Shaping a minibinder against a Uma2 family endonuclease

The starting design was a 64-residue minibinder that rested its first two helices, and the loop between them, against a Uma2 family endonuclease from Gemmatimonadota. All structures and binding effects described here were computed, and only experiments could confirm them.

Target sequence: MPYTQPHPDRTVWTVADLEQLPDDGNRYEILHGELLVKPLPSTGHQRIAIRLSVLAVMWCRAHTGWTVLAPGGVHVSETTWLEPDLAIYAAPESADLSWREMPPPLLVVEVLSPSTRRRDRHRKRPAYLSHGVREVWLVDQGTRSIERWTADSEFPETFRDGISWRTEGTLPPLPISDVELFGPPTT

Starting binder sequence: MSLLEKVQRILERRITPSYRALRLLQAAVSYEASGSEKARQLFEENGIDVDALAAADDPDDFDD

Folding the sequences together gives this model.
């Protein structure tokens, strides 16, 4: 059974169907035709997502021609529409593309919560990678760790002392320390 | 403290969807650089008086 069903008679959801939903204050994703309701973030999840966003915005400002987009969504297909916590694209901000026209992001980041951890790792992560997303990060506040996934490996790399996002060739990396992302360790 | 840093601290205290948070952070950069009217309007739509925030010594007191 679906987690939440605003339209219980519908068996397969499409991106077009999202446009018909009333504005009820919820955010929705579609994963292989299944409608998913995004949970409200905890304060810890919120802080990590905002810190990532600031670091990405600063990096993109320093390296013109690259765009950080708040997720309006990642259009994988008509039956898969995902809203990651952060996505970085190669396309310049001046490009006026529809979400269907956007290339896959270079980087997608999902900040894990207890209620979504299994879905993010086992269902959303493969969907991103099969779409062509180069790198997917799963960020876990509880363990203060980041799993880096790529399409060419069956297993993630796991980082606990910070991570450096490496772009292709000539662009400088974006180093992120564990304290920048997770804040100081609790005492 | 830059406007970006002030907006960051406000957003860390609010429940804000990631898409809206990122748009506000980008707007902070644009507003500080050029006074963008589109950026001001986005702040207004989200209940933020960006000129008052930019003038505030401590953004933690802004929402009082």
């Amino acid at each position: 059974m679906p987690y939440t069903q605003p339209h219980p008679d519908r068996t397969v959801w499409t991106v077009a169907d999202l446009e018909q939903l009333p504005d009820d204050g919820n955010r929705y994703e579609i994963l292989h035709g299944e409608l998913l309701v995004k949970p409200l973030p905890s304060t810890g999840h919120q802080r990590i997502a905002i810190r990532l966003s600031v670091l990405a915005v600063m990096w993109c400002r320093a390296h013109t021609g690259w765009t950080v987009l708040a997720p309006g969504g990642v259009h994988v297909s008509e039956t898969t529409w995902l809203e990651p916590d952060l996505a970085i694209y190669a396309a310049p901000e001046s490009a006026d593309l529809s979400w269907r026209e956007m290339p896959p992001p270079l980087l997608v980041v999902e900040v894990l919560s207890p209620s979504t951890r299994r879905r993010d790792r086992h269902r959303k992560r493969p969907a991103y990678l099969s779409h062509g997303v180069r790198e997917v990060w799963l960020v876990d506040q509880g363990t203060r760790s980041i799993e880096r996934w790529t399409a060419d490996s069956e297993f993630p790399e796991t980082f606990r002392d910070g991570i450096s996002w490496r772009t292709e060739g000539t662009l400088p990396p974006l180093p992120i320390s564990d304290v920048e992302l997770f804040g100081p360790p609790t005492t | 403290m830059s406007l970006l840093e002030k907006v960051q601290r406000i957003l860390e205290r609010r429940i804000t969807p990631s898409y809206r948070a990122l748009r506000l952070l980008q707007a902070a950069v644009s507003y500080e650089a050029s006074g963008s009217e589109k950026a001001r309007q986005l702040f207004e739509e989200n209940g933020i008086d960006v000129d008052a925030l930019a003038a505030a010594d401590d953004p933690d007191d802004f929402d009082d």

The binder's first helix lay along a target helix, with Leu4, Gln8 and Leu11 covering target Ile50, Val54 and Met58, and Glu12 forming a salt bridge to target Arg51. The loop hydrogen-bonded to target Gln46. The second helix touched both that target helix and the neighbouring stretch from Val68 to Pro71. Each variant was compared with the baseline, the best design up to that point.

The first variant changed binder Ser18, which lay against target Pro71, to Gln. It was predicted to bind better and became the baseline. Gln18 kept the same partner, so the contacts did not explain the gain, although a longer polar side chain can reach further.

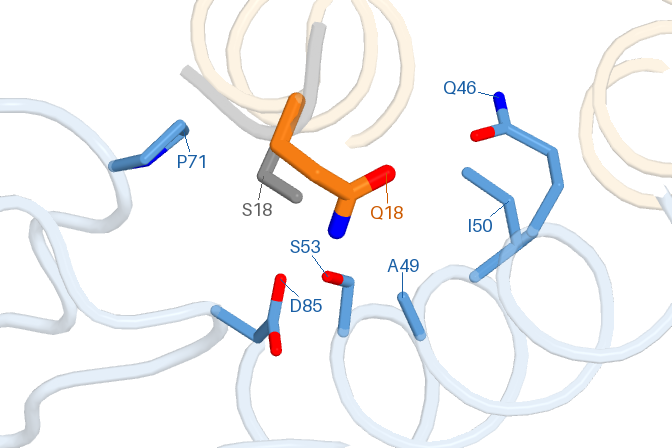
Ser18 to Gln near target Gln46, Pro71 and Asp85, with the old side chain gray, the new one orange and target residues blue. Each close-up shows one of several predicted models, with close polar atoms joined by dashes; the text follows the consensus of the predictions, so the two can differ.

Binder Leu25, touching target Ser53 and Val54 from the second helix, was mutated to Ile. Predicted binding was about the same, and the baseline stood. Ile25 also reached target Val57, apparently to little effect.

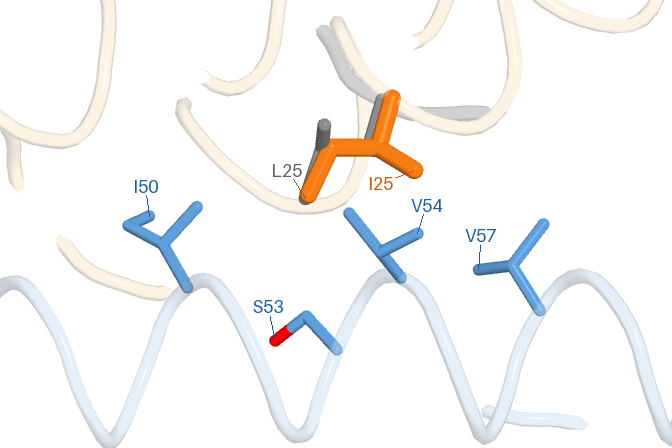
Leu25 to Ile beside target Ser53, Val54 and Val57.

Two binder mutations came together, Ile15 to Leu and Leu22 to Val. Ile15 had only grazed target Leu40, Pro41 and Gln46, while Leu22 had covered target Val68, Leu69 and Ala70. The pair was predicted to improve binding and was kept. Leu15 settled against target Leu40 and Pro41, and Val22 against Leu69 and Pro71. Closer loop packing may have contributed, but neither mutation was tested alone.

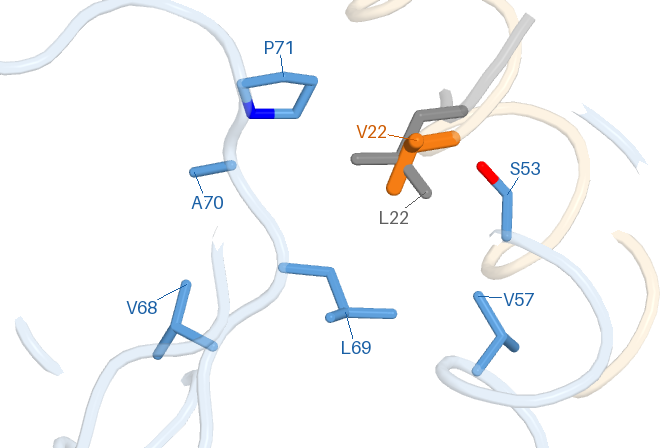
Leu22 to Val beside target Val68, Leu69, Ala70 and Pro71.

The next variant combined Tyr19 to Arg, Val22 to Phe and Leu25 to Ile. On the target, Tyr19 had touched Arg27 and Pro71, Val22 had touched Leu69 and Pro71, and Leu25 had touched Ser53 and Val54. The variant was predicted to bind better, and all three mutations were carried forward. Phe22 spanned target Val57, Val68, Leu69 and Ala70, Ile25 added Val57, and Arg19 kept the tyrosine's partners despite sharing a charge with Arg27. Binder Leu15 shifted toward target Thr43 and Arg47, and two backbone hydrogen bonds to Gln46 disappeared. The phenyl ring plausibly filled the hydrophobic space between target helix and strand, though its share of the gain was not isolated.

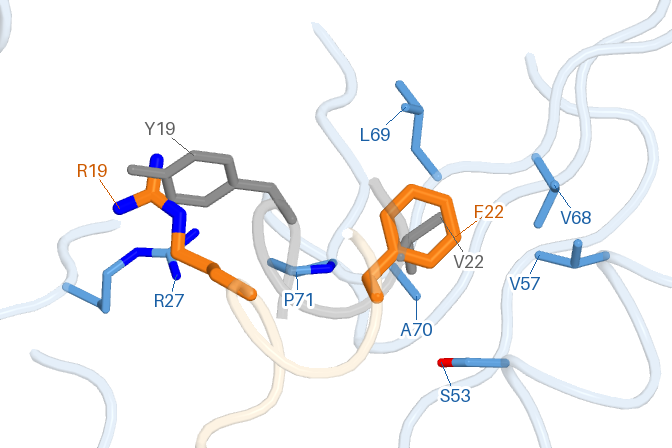
Val22 to Phe and Tyr19 to Arg near target Arg27, Val57, Val68 and Pro71.

In the binder's first helix, Leu11 to Phe was paired with Glu12 to Arg. Both original residues had touched target Ile50, and Glu12 had paired with Arg51. This variant was far less likely to bind, by the model, and was dropped. It could not be placed reliably on the target. Repulsion from Arg51 and crowding at Ile50 were both possible causes.

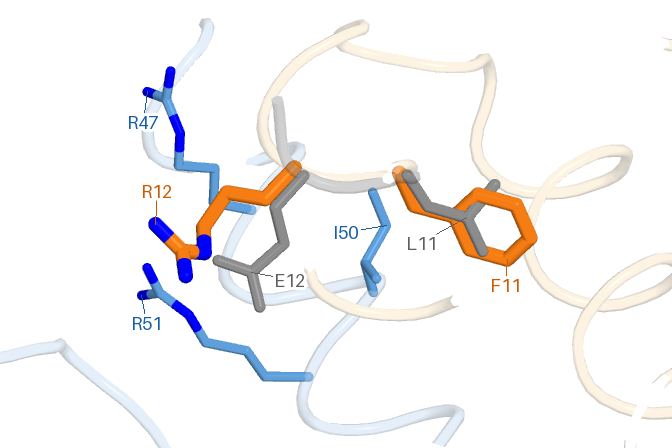
Glu12 to Arg and Leu11 to Phe, overlaid on the earlier design's pose, near target Arg47, Ile50 and Arg51.

Gln18 to Pro and Val29 to Ala altered the binder's second helix. By now Gln18 touched target Ala49, Ala70 and Pro71 and hydrogen-bonded to the backbone of Asp85, while Val29 leaned on target Arg61. The mutations were expected to hurt and were discarded. Pro18 touched only target Gln46, and Ala29 scarcely reached the target, suggesting that both side chains were too short.

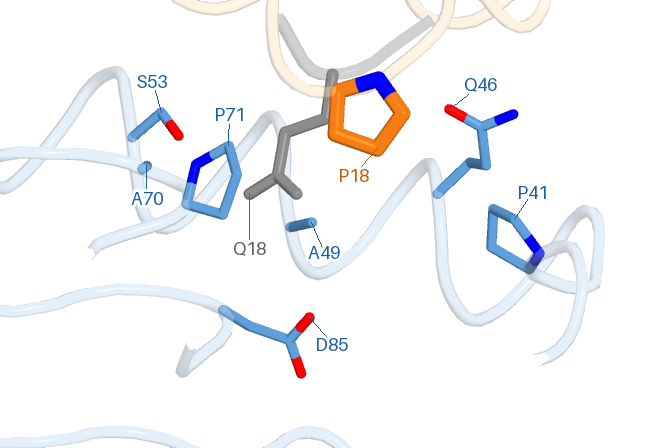
Gln18 to Pro among target Gln46, Ala49, Pro71 and Asp85.

Binder Thr16, which made a backbone hydrogen bond to target Gln46, was changed to Ser, and Arg19, beside target Arg27 and Pro71, was returned to Tyr. The variant was predicted to bind worse and was not kept. Ser16 lost the hydrogen bond, and Tyr19 only brushed target Ala70 and Pro71. Either loss could have mattered.

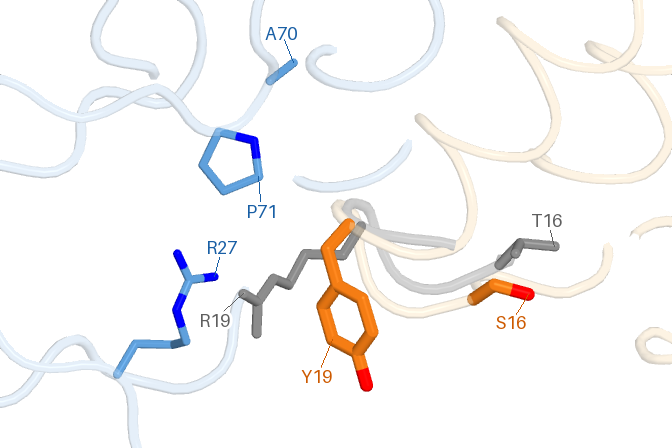
Arg19 to Tyr and Thr16 to Ser, with target Arg27, Ala70 and Pro71.

Binder Arg19, with the same neighbours, was then mutated alone to Phe. This was predicted to impair binding, so Arg stayed. Like the tyrosine, Phe19 made only glancing contact with target Ala70 and Pro71. In this baseline, a long, flexible, charged side chain seemed to suit the site better than a ring.

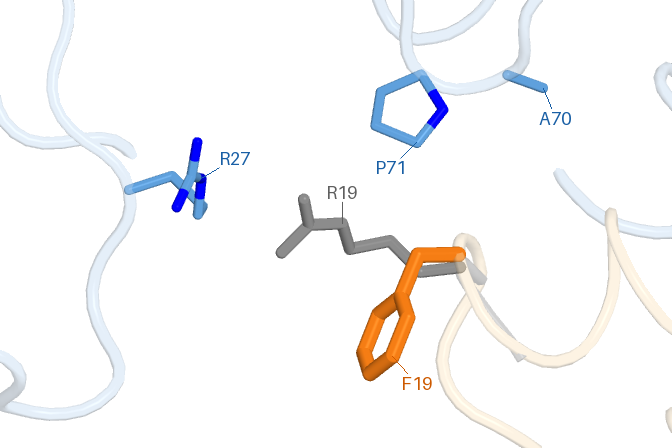
Arg19 to Phe near target Arg27, Ala70 and Pro71.

Another single mutation, Glu12 to His, replaced the binder residue that touched target Ile50 and formed the salt bridge with Arg51. It was predicted to bind far worse and was rejected. His12 lay against target Arg47, Ile50 and Arg51 and hydrogen-bonded to the Arg47 backbone, but the salt bridge was gone. Negative charge therefore appeared more valuable than packing beside these two arginines.

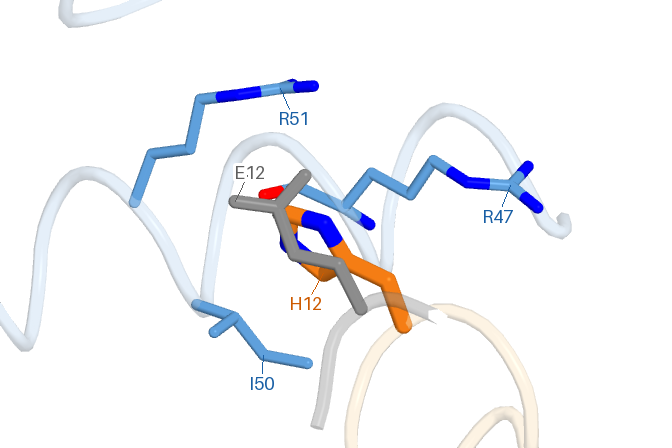
Glu12 to His beside target Arg47, Ile50 and Arg51.

Binder Gln18 to Arg was combined with Val29 to Ala. The glutamine had sat among target Ala49, Ala70, Pro71 and Asp85, and the valine against Arg61. The variant was less likely to bind, by the model, and was set aside. Ala29 still touched target Arg61, and new salt bridges joined binder Arg18 to target Asp85 and binder Glu32 to target Arg61. However, Arg18 lost the backbone hydrogen bond and approached the positively charged target Arg27 and Lys38, which may have outweighed those gains.

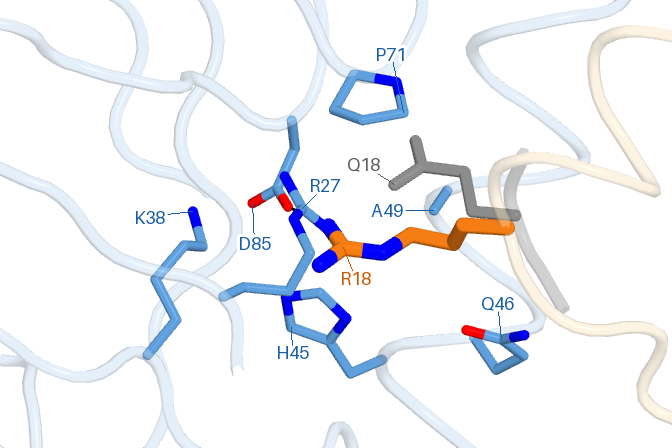
Gln18 to Arg near target Arg27, Lys38, Ala49 and Asp85.

The following variant carried Thr16 to Ile, Tyr31 to Phe and Gln41 to Arg. Of these binder residues, only Thr16 had a steady contact, its hydrogen bond to target Gln46. Predicted binding was essentially unchanged, and the baseline remained. Ile16 lost that bond and the other two still made no lasting contact, suggesting that the bond was dispensable.

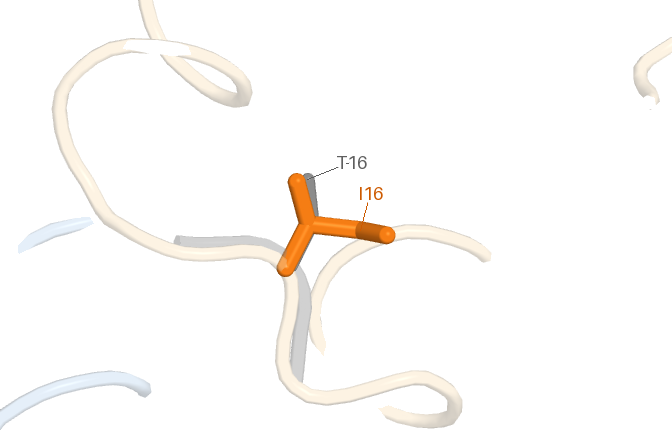
Thr16 to Ile, with no target residue near enough to be drawn.

Gln8 to Asp, Leu11 to Arg and Val29 to Asn replaced binder residues resting on target Val54, Ile50 and Arg61, respectively. Together they were expected to hurt greatly and were not adopted. No dependable binding arrangement emerged. Placing charges against a hydrophobic helix face was a likely cause, though the individual effects were unknown.

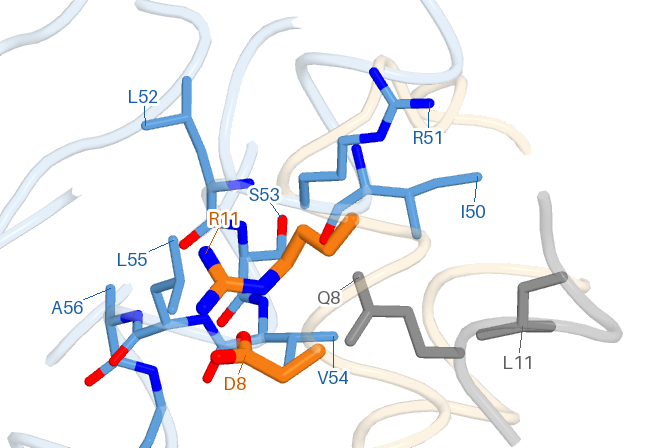
Gln8 to Asp and Leu11 to Arg, overlaid on the earlier design's pose, near target Ile50, Arg51 and Val54.

Binder Leu4 to Ala, Gln18 to Ile and Val29 to Pro were tried together. On the target, Leu4 had covered Val54 and Met58, Gln18 had bonded to Asp85, and Val29 had met Arg61. The variant was predicted to bind far worse and was dropped. Its position on the target was uncertain. Lost hydrophobic bulk, a missing hydrogen bond and a proline within a helix could each have contributed.

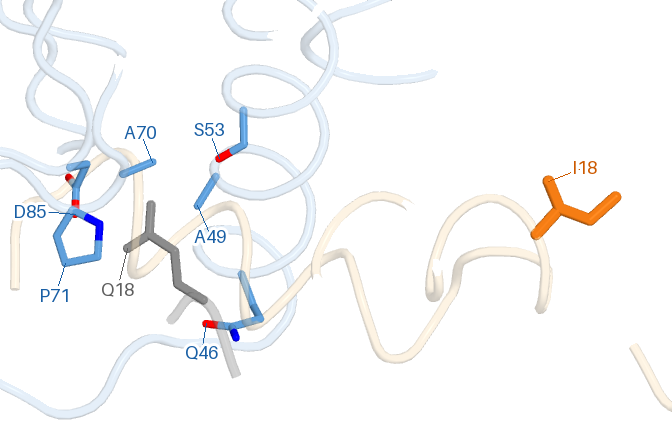
Gln18 to Ile, overlaid on the earlier design's pose, near target Ala49, Pro71 and Asp85.

In the binder's loop, Thr16 to Phe accompanied Pro17 to Gly. Thr16 had hydrogen-bonded to target Gln46, which Pro17 only skimmed. The pair was predicted to improve binding and entered the baseline. Phe16 hardly touched Gln46 and Gly17 had no steady partner, so their own contacts offered no explanation. Elsewhere, binder Glu12 gained a backbone hydrogen bond to target Arg47 while leaving Ile50, and binder Phe22 reached target Ser53. A more flexible loop may have let the helices settle differently.

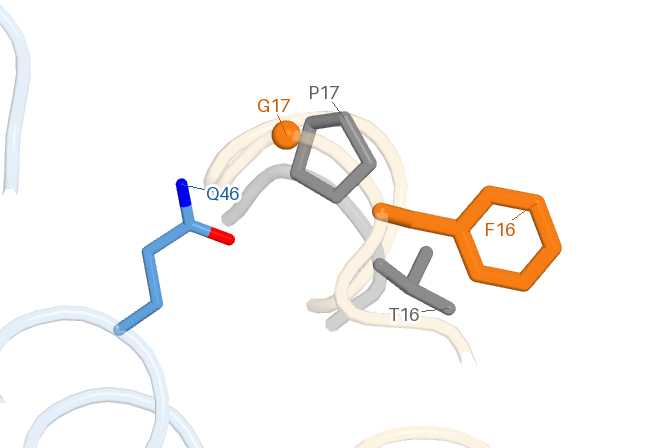
Thr16 to Phe and Pro17 to Gly near target Gln46.

Binder Ala21, in faint contact with target Ile50, was changed to Ser, and Val29, against target Arg61, to Leu. The variant was about as likely to bind, by the model, and was not retained. Ser21 met Ile50 more fully and Leu29 added target Val57, but the extra contact brought no evident benefit.

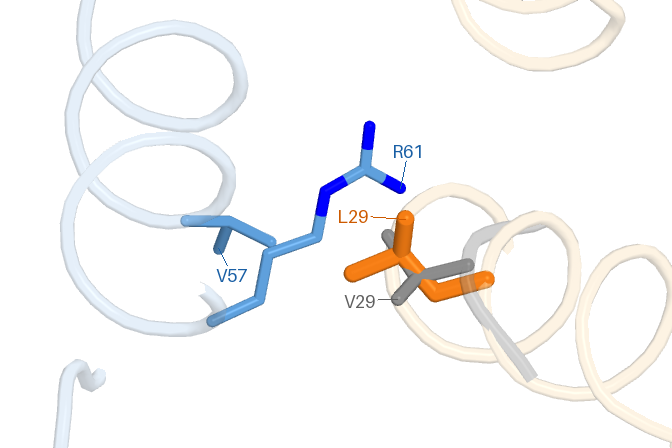
Val29 to Leu beside target Val57 and Arg61.

Binder Leu11 to Val was paired with Ile25 to Leu. Leu11 had rested on target Ile50, and Ile25 on target Val54 and Val57. The variant was predicted to bind far worse, leaving the baseline in place. Val11 still touched Ile50, but Leu25 lost Val57, and binder Glu12 lost its packing on target Arg51 and its hydrogen bond to Arg47. Because Leu and Ile had earlier been interchangeable at position 25, the shorter Val11 was the likelier cause, although the surroundings had since changed.

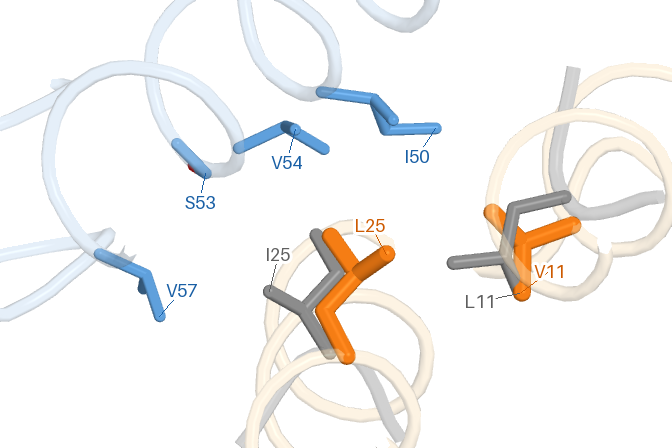
Ile25 to Leu and Leu11 to Val near target Ile50, Val54 and Val57.

The best design overall carried Ile15 to Leu, Thr16 to Phe, Pro17 to Gly, Ser18 to Gln, Tyr19 to Arg, Leu22 to Phe and Leu25 to Ile. It was predicted to bind far better than the starting design, with a confidently modelled interface.

Final binder sequence: MSLLEKVQRILERRLFGQRRAFRLIQAAVSYEASGSEKARQLFEENGIDVDALAAADDPDDFDD

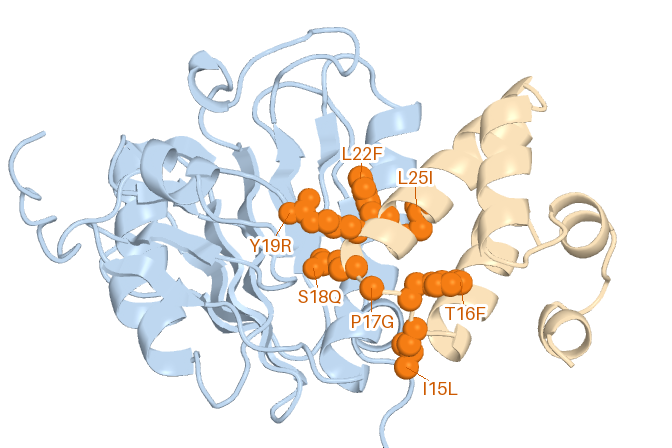
The final complex, with the target pale blue, the binder pale orange and side chains that differ from the start as orange spheres.

Taken together, the predictions favored a binder that covered the target's hydrophobic Ile50, Val54, Val57 and Met58 with Leu4, Leu11, Phe22 and Ile25, the phenyl ring also reaching the adjacent strand. The best-isolated preferences were polar: binder Glu12 opposite target Arg51, Gln18 reaching the target Asp85 backbone, and Arg19 rather than an aromatic residue, the arginine forming a salt bridge with target Glu83 in the final model. In the binder's loop they favored Leu15 against target Thr43 and Arg47, along with Phe16 and Gly17, each tested only in combination. Val or Leu appeared acceptable at binder position 29, beside target Arg61. The predictions argued against removing the negative charge at position 12, and against combinations that replaced Leu11 or Gln18, put charges on the hydrophobic face or introduced proline into the second helix.